The target is a DUF86 domain-containing protein from Bacillota.

Target sequence: MYGRCDDINNLNIDLLQQKSTDIIYARKLLNKYAKIPIRAFLADETVISAANYQLIVAIEAAQNICNHLAARVAKKAPTSYSDCYLILRDEGIISDELGSSLAKMAKFRNLLVHKYGNIDNAIVYNIISSGQLDYFNLFLEAVKKLVEE

Starting binder: DEEEELDELIIKIAEAMLFNGDATDEEWERFFKIAKSDADYVVEVLRSRGYSENDISFAMAFAAVGQEEWEENGGSSEAIKEFLQ

A model of the two together, with the target as the first chain:
Amino acid sequence: MYGRCDDINNLNIDLLQQKSTDIIYARKLLNKYAKIPIRAFLADETVISAANYQLIVAIEAAQNICNHLAARVAKKAPTSYSDCYLILRDEGIISDELGSSLAKMAKFRNLLVHKYGNIDNAIVYNIISSGQLDYFNLFLEAVKKLVEE
Amino acid sequence: DEEEELDELIIKIAEAMLFNGDATDEEWERFFKIAKSDADYVVEVLRSRGYSENDISFAMAFAAVGQEEWEENGGSSEAIKEFLQ
Repeated sequence: MYGRCDDINNLNIDLLQQKSTDIIYARKLLNKYAKIPIRAFLADETVISAANYQLIVAIEAAQNICNHLAARVAKKAPTSYSDCYLILRDEGIISDELGSSLAKMAKFRNLLVHKYGNIDNAIVYNIISSGQLDYFNLFLEAVKKLVEE
Repeated sequence: DEEEELDELIIKIAEAMLFNGDATDEEWERFFKIAKSDADYVVEVLRSRGYSENDISFAMAFAAVGQEEWEENGGSSEAIKEFLQ
């Protein structure tokens, strides 16, 4: 039974590392798609599907990290996907800007999963090509800082 | 005047979608009519008020899906709020 580091007051380092790796890999692929000119991107249903999938992977991995930190550090249960990031912001774990941006990404994940086909793919392209994905890096930096404490 | 009132409505709905602000069913209905008839105007208002291009992109994505939820649920803002949780 021992060998886990996920008791109520300790961070699960293996979970954090696994989900961080998922985010890094998804971002690598999304950055590749973001270099495709927008007209070529919008014409390629295979690339669009891959971008949507990898964006969901990154958002869900970040959400898993957030839920873990909310439970173990903040000792609070989020009421929604987006609320989780506001909890971390209110606890001072992440900045106001980072919390707001990740909360909006969490809301956007609902659209990607539940309303696929109703999303304007130009919006997906703008999100992956406009620096919004850099907030994932800032989030992982905040997680590293917290683990090193 | 009427244009200032329309701009204030657009901002109120954008805050509801992006930052969990509140709006009435009548305000949501008025917003959806504007967004359907003149989406470029909505974007221009948000840009002029200092919303980032990413926030505008989120707002327009949420508005498009929110309109579908509104129509499917008989004009209820509660369905939109639940979807955007």

Every structure and effect described here comes from a prediction model, and none from a binding experiment.

What does L84→Y do, in a helix 5 position where the binder's leucine only grazes the target's K107? Predicted affinity is much lower, and the model cannot settle on a complex. The site may lack room for an aromatic ring.

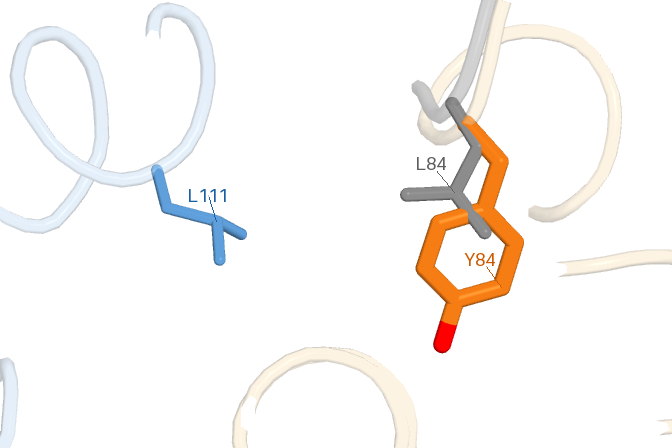
L84→Y near the target's L111, with the old side chain in gray, the new one in orange and target residues in blue. In every panel, a dashed line is a polar contact in that particular model; the discussion ignores those that don't recur across predictions.

How about L18→Q, N54→K, L84→F and Q85→L together? On the target, L18 rests against K104, N54 hydrogen-bonds to S130 and Q132, L84 skims K107, and Q85 meets S80 and N110. This mutant is far less likely to bind, by the model, and has no reliable placement. Another ring at 84 is one suspect among four.

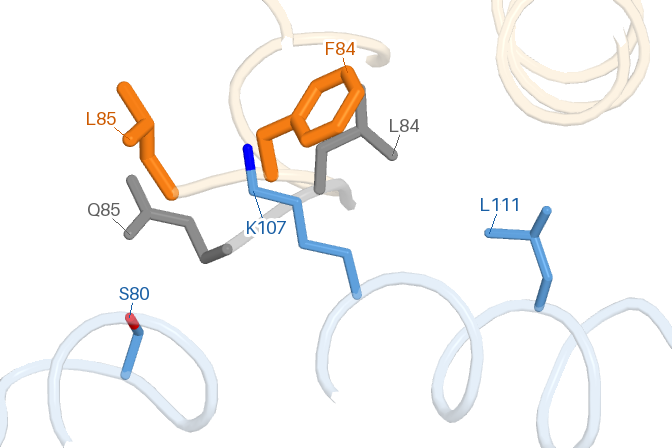
Q85→L and L84→F overlaid on the earlier pose, with the target's S80, K107 and L111.

Can the smaller L84→V replace that light touch on the target's K107? Predicted binding is weaker. Valine still brushes K107, but the binder's F58 loses the target's M105 and Q132, and its E72 loses a salt bridge to K115. Leucine may help position the binder despite touching so little.

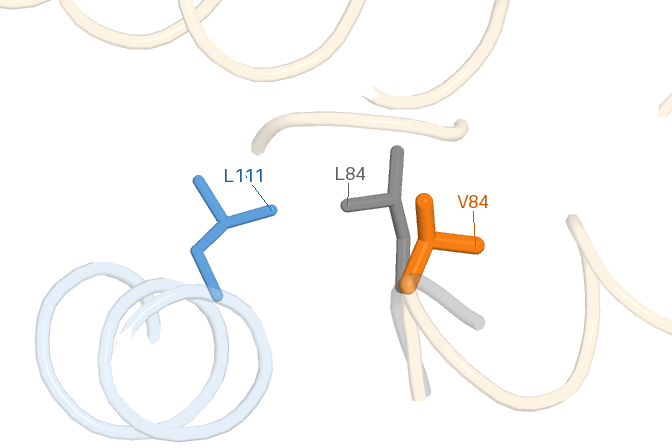
L84→V beside the target's L111.

What happens with A16→M, L18→Y, D55→E and E72→R? A16 grazes the target's K107, L18 and D55 lie against K104, and D55 and E72 form salt bridges to K104 and K115 respectively. The combination is computed to be highly unfavorable, with no dependable pose. Arginine could repel K115, though no single cause is isolated.

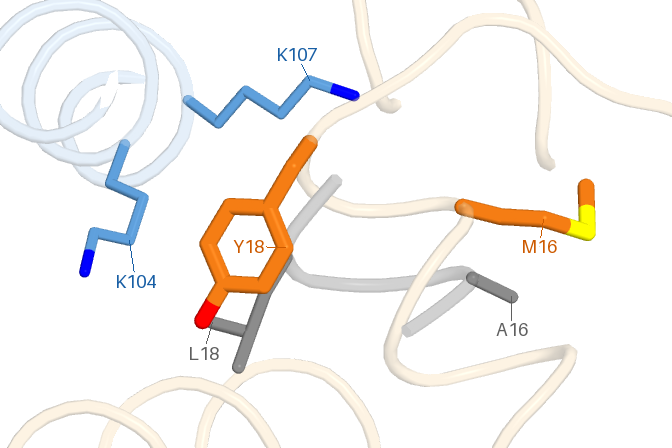
L18→Y and A16→M with the target's K104 and K107.

Do E2→L, E5→V and N54→V matter? The helix 1 glutamates make no lasting target contact, while N54 hydrogen-bonds to the target's S130 and Q132. Predicted affinity is about the same, so the starting design remains the incumbent. V54 leans on Q132, suggesting that the hydrogen bonds are replaceable.

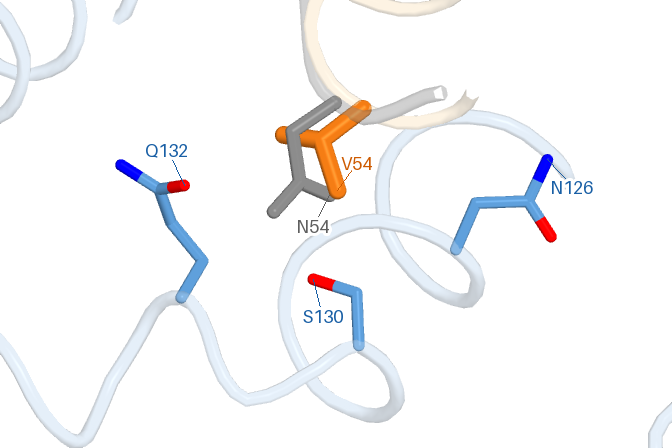
N54→V with the target's N126, S130 and Q132.

And F62→L with F83→Y? F62 sits against the target's K107, F108 and L111, while F83 touches N110, L111 and K115 and bonds to N110 through its backbone. Predicted binding is much weaker, and no clear pose emerges. Losing a ring or adding a hydroxyl could each disturb the nonpolar packing around L111.

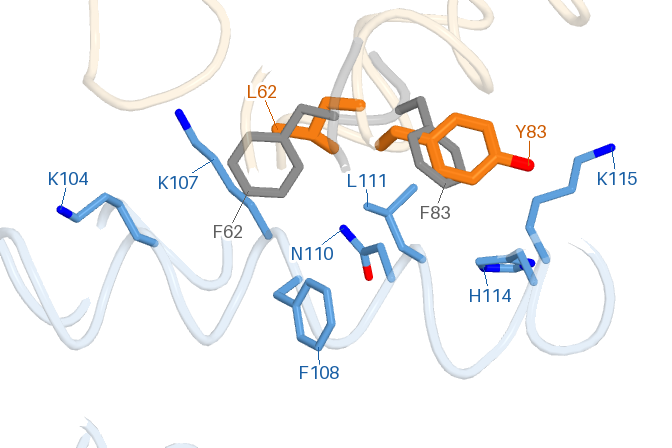
F83→Y and F62→L among the target's K104, K107, F108, N110, L111, H114 and K115.

What comes of E69→V, which removes a helix 4 salt bridge to the target's K115? Predicted affinity is higher, and this mutant becomes the incumbent. V69 lies against the target's Y116, and the binder's E68 gains contacts with Y116 and the G117 backbone, while several K115 contacts vanish. A nonpolar side chain seems to suit the tyrosine in this stretch.

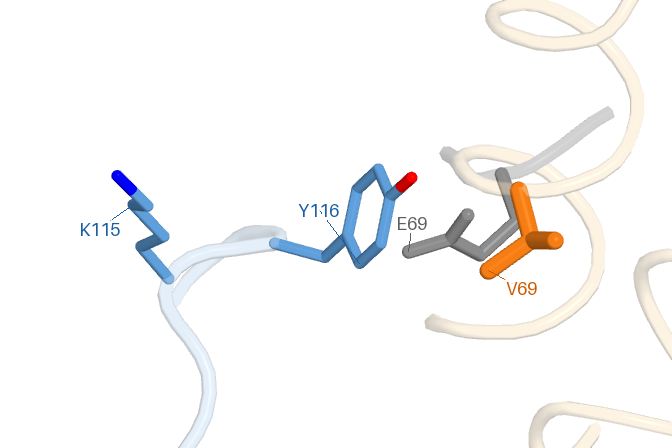
E69→V with the target's K115 and Y116.

What about V65→G and F83→L? Both old residues touch the target's L111 and H114, and F83 also reaches N110 and Y116. The pair is computed to be favorable and is carried forward. G65 just brushes Y116 and G117, while L83 keeps L111, Y116 and the backbone bond to N110. Less bulk may let the surfaces settle together, though neither mutation is tested alone.

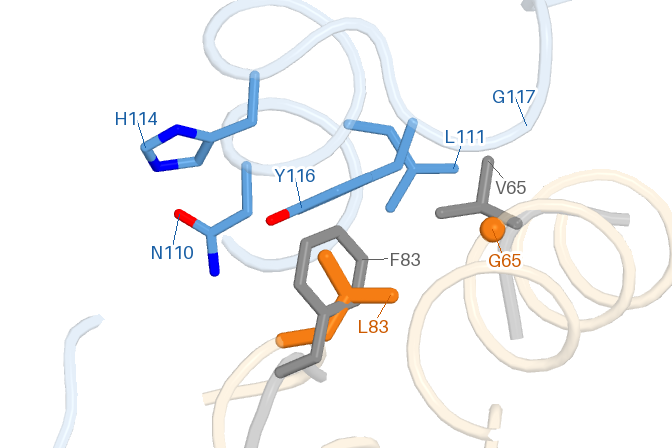
F83→L and V65→G with the target's N110, L111, H114, Y116 and G117.

How do M17→R, N54→A, F62→L and L84→I fare? On the target, M17's backbone bonds to K107, N54 meets S130 and Q132, F62 covers K107, F108 and L111, and L84 skims the same area. The mutant is much less likely to bind, by the model, which cannot place it with confidence. F62→L again accompanies a steep drop, hinting that the ring matters without proving it.

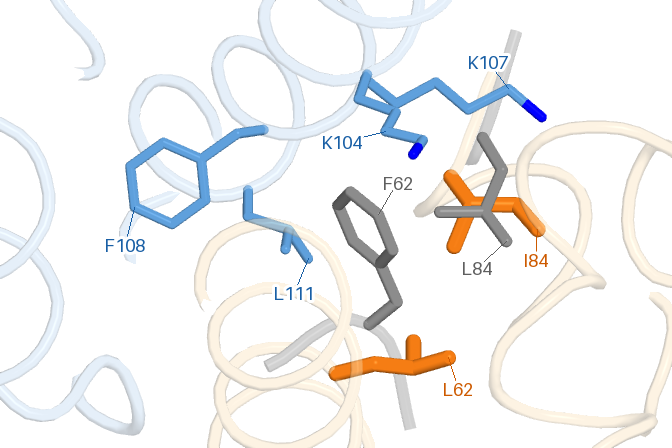
F62→L and L84→I with the target's K104, K107, F108 and L111.

What follows from N20→D, Y41→R, A64→Q and I80→V? N20 grazes the target's L86 and A64 its G117, and the other two have no stable target contact. Predicted binding is stronger, giving a new incumbent. D20 forms a salt bridge with the target's R89, and Q64 hydrogen-bonds to the backbone of its N118. Either polar link could contribute.

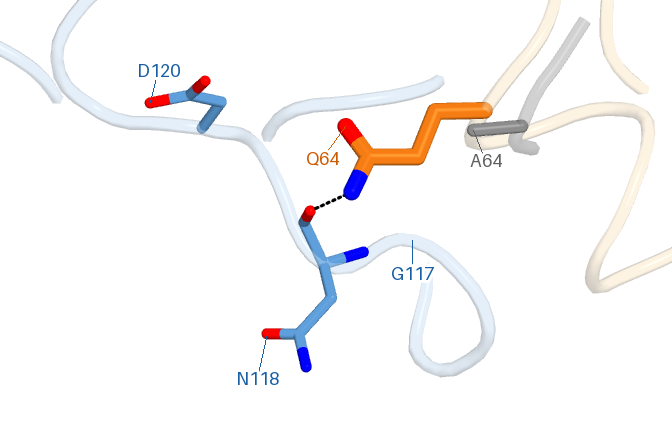
A64→Q with the target's G117, N118 and D120.

What if M17→Y, F58→P, E68→F and V69→R arrive together? M17's backbone bonds to the target's K107, F58 nestles among K104, M105, F108, I127 and Q132, and E68 and V69 lie against Y116. Predicted affinity is far lower, with no trustworthy pose. Proline is a likely culprit, since it removes a well-packed ring and can kink helix 4.

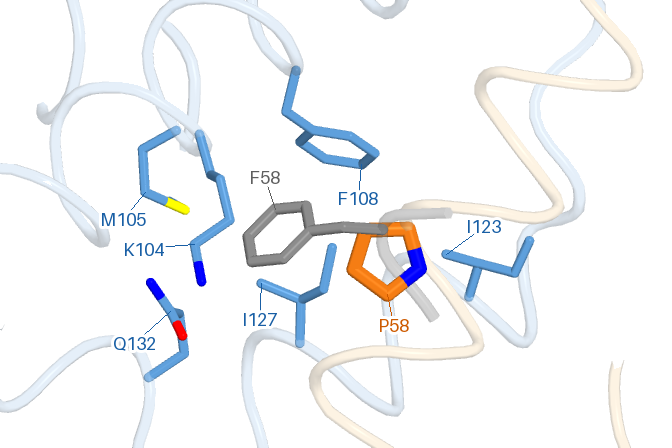
F58→P overlaid on the earlier pose, with the target's K104, M105, F108, I123, I127 and Q132.

How does the binder respond to E68→T and L84→V? E68 rests on the target's Y116, and L84 lightly touches S82 and K107. By the model, this mutant is less likely to bind. T68 keeps Y116 and V84 gains a backbone bond to K107, so the contacts don't explain the drop, although L84→V was also unfavorable alone.

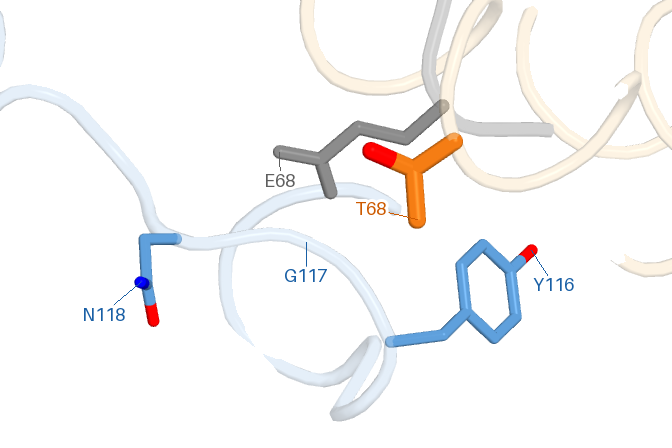
E68→T with the target's Y116, G117 and N118.

What of F19→Q, A61→L, Q64→S and Q85→S? On the target, F19 skims S100, K104 and K107, A61 meets F108 and I123, Q64 bonds to N118, and Q85 touches S80 and N110. The set is computed to be unfavorable. Q19 gains hydrogen bonds and L61 reaches the target's L111 and I119, but the links from 64 to N118 and from 85 to S80 disappear. Those losses, or crowding at 61, may outweigh the gains.

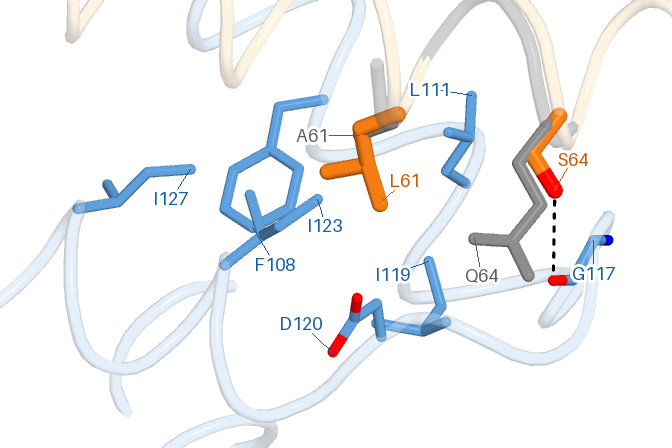
A61→L and Q64→S with the target's F108, L111, G117, I119, D120, I123 and I127.

Does S37→A, at a helix 2 position with no regular target contact, make a difference? Predicted binding is essentially unchanged, and the incumbent stays. Alanine makes no lasting contact either, which probably explains why.

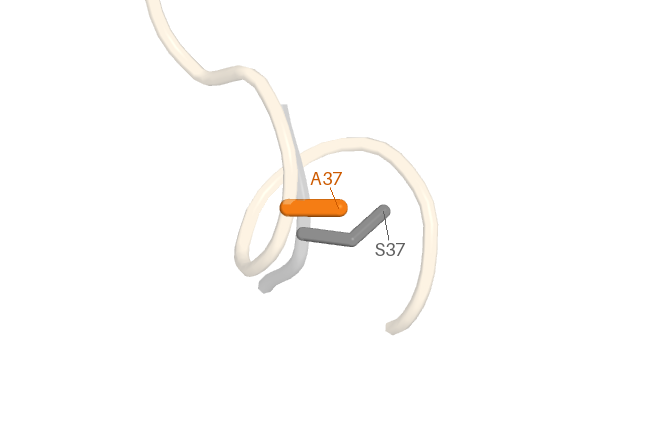
S37→A, with no target residue close enough to draw.

What is the effect of D55→I, replacing the salt bridge partner of the target's K104? Predicted affinity is lower. Isoleucine scarcely reaches the lysine, and new links from the binder's D20 and L84 to the target's K107 do not make up for it. The charge pairing appears to matter.

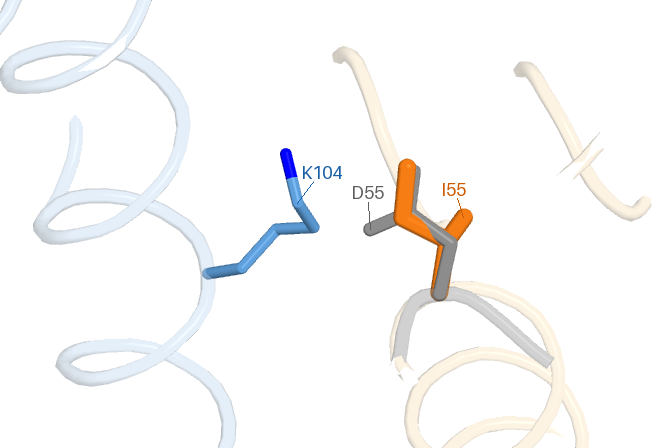
D55→I beside the target's K104.

Where do N54→F, F58→K, E68→Q and L84→P lead? N54 bonds to the target's S130, F58 sits among M105, F108, I127 and their neighbors, E68 touches Y116, and L84 grazes S82 and K107. Predicted binding is far weaker, and the pose is uncertain. A charge in the greasy site at 58 and a proline in helix 5 are both plausible causes.

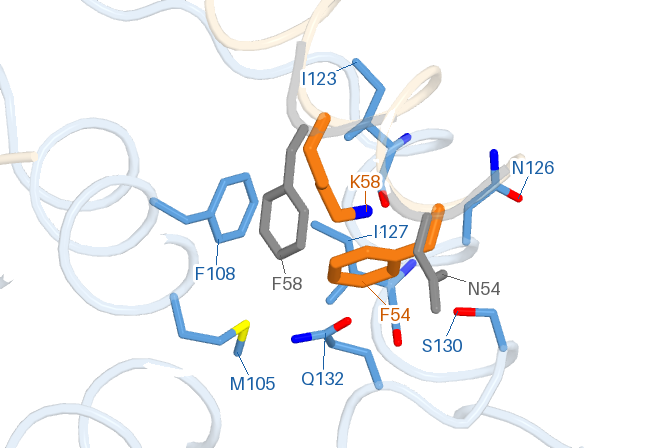
F58→K and N54→F overlaid on the earlier pose, with the target's M105, F108, I123, N126, I127, S130 and Q132.

What do W28→Y, N54→V and S57→D bring? W28 has no persistent target contact, N54 bonds to the target's S130, and S57 brushes I123 and N126. This mutant is more likely to bind, by the model, and takes over as incumbent. V54 rests on Q132, while D57 lies against I123 and hydrogen-bonds to N126. Since N54→V appeared earlier in a neutral mutant, D57 is an appealing explanation, but it is not isolated.

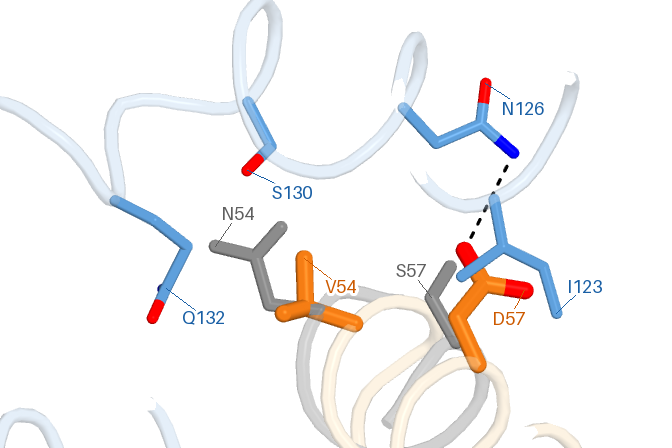
N54→V and S57→D with the target's I123, N126, S130 and Q132.

That mutant is the best overall, with a confidently modelled interface and much higher predicted affinity than the start. It carries N20→D, W28→Y, Y41→R, N54→V, S57→D, A64→Q, V65→G, E69→V, I80→V and F83→L.

Final binder: DEEEELDELIIKIAEAMLFDGDATDEEYERFFKIAKSDADRVVEVLRSRGYSEVDIDFAMAFAQGGQEVWEENGGSSEAVKELLQ

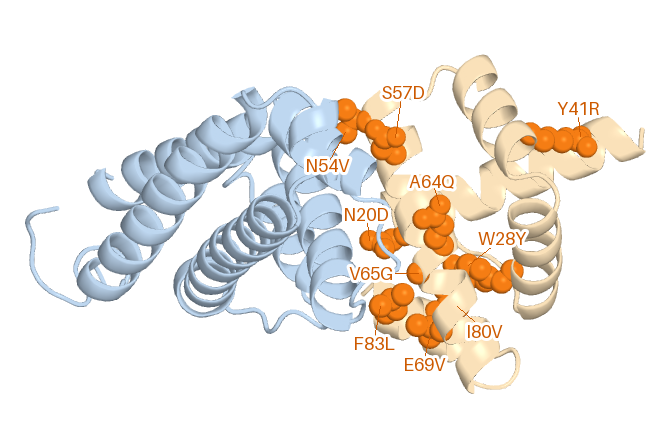
The final complex, with the target in pale blue, the binder in pale orange and side chains that differ from the start as orange spheres.

The predictions favor a binder whose helix 4 lays F58, A61 and F62 across the target's nonpolar M105, F108, L111 and I123, with L83 also covering L111. Around that core they favor acidic side chains: the binder's D55 pairs with the target's K104, D20 with K107 and E68 with K115, while D57 hydrogen-bonds to N126. Backbone bonds from the binder's M17 and L83 hold the target's K107 and N110. Valine is preferred to glutamate at binder position 69, and valine at 54 and glycine at 65 are accommodated.

The model argues against replacing the binder's L84 with tyrosine or valine, or giving up the acid at 55. Changes to F58 or F62, and prolines in the helices, also look risky, although they appear only alongside other mutations.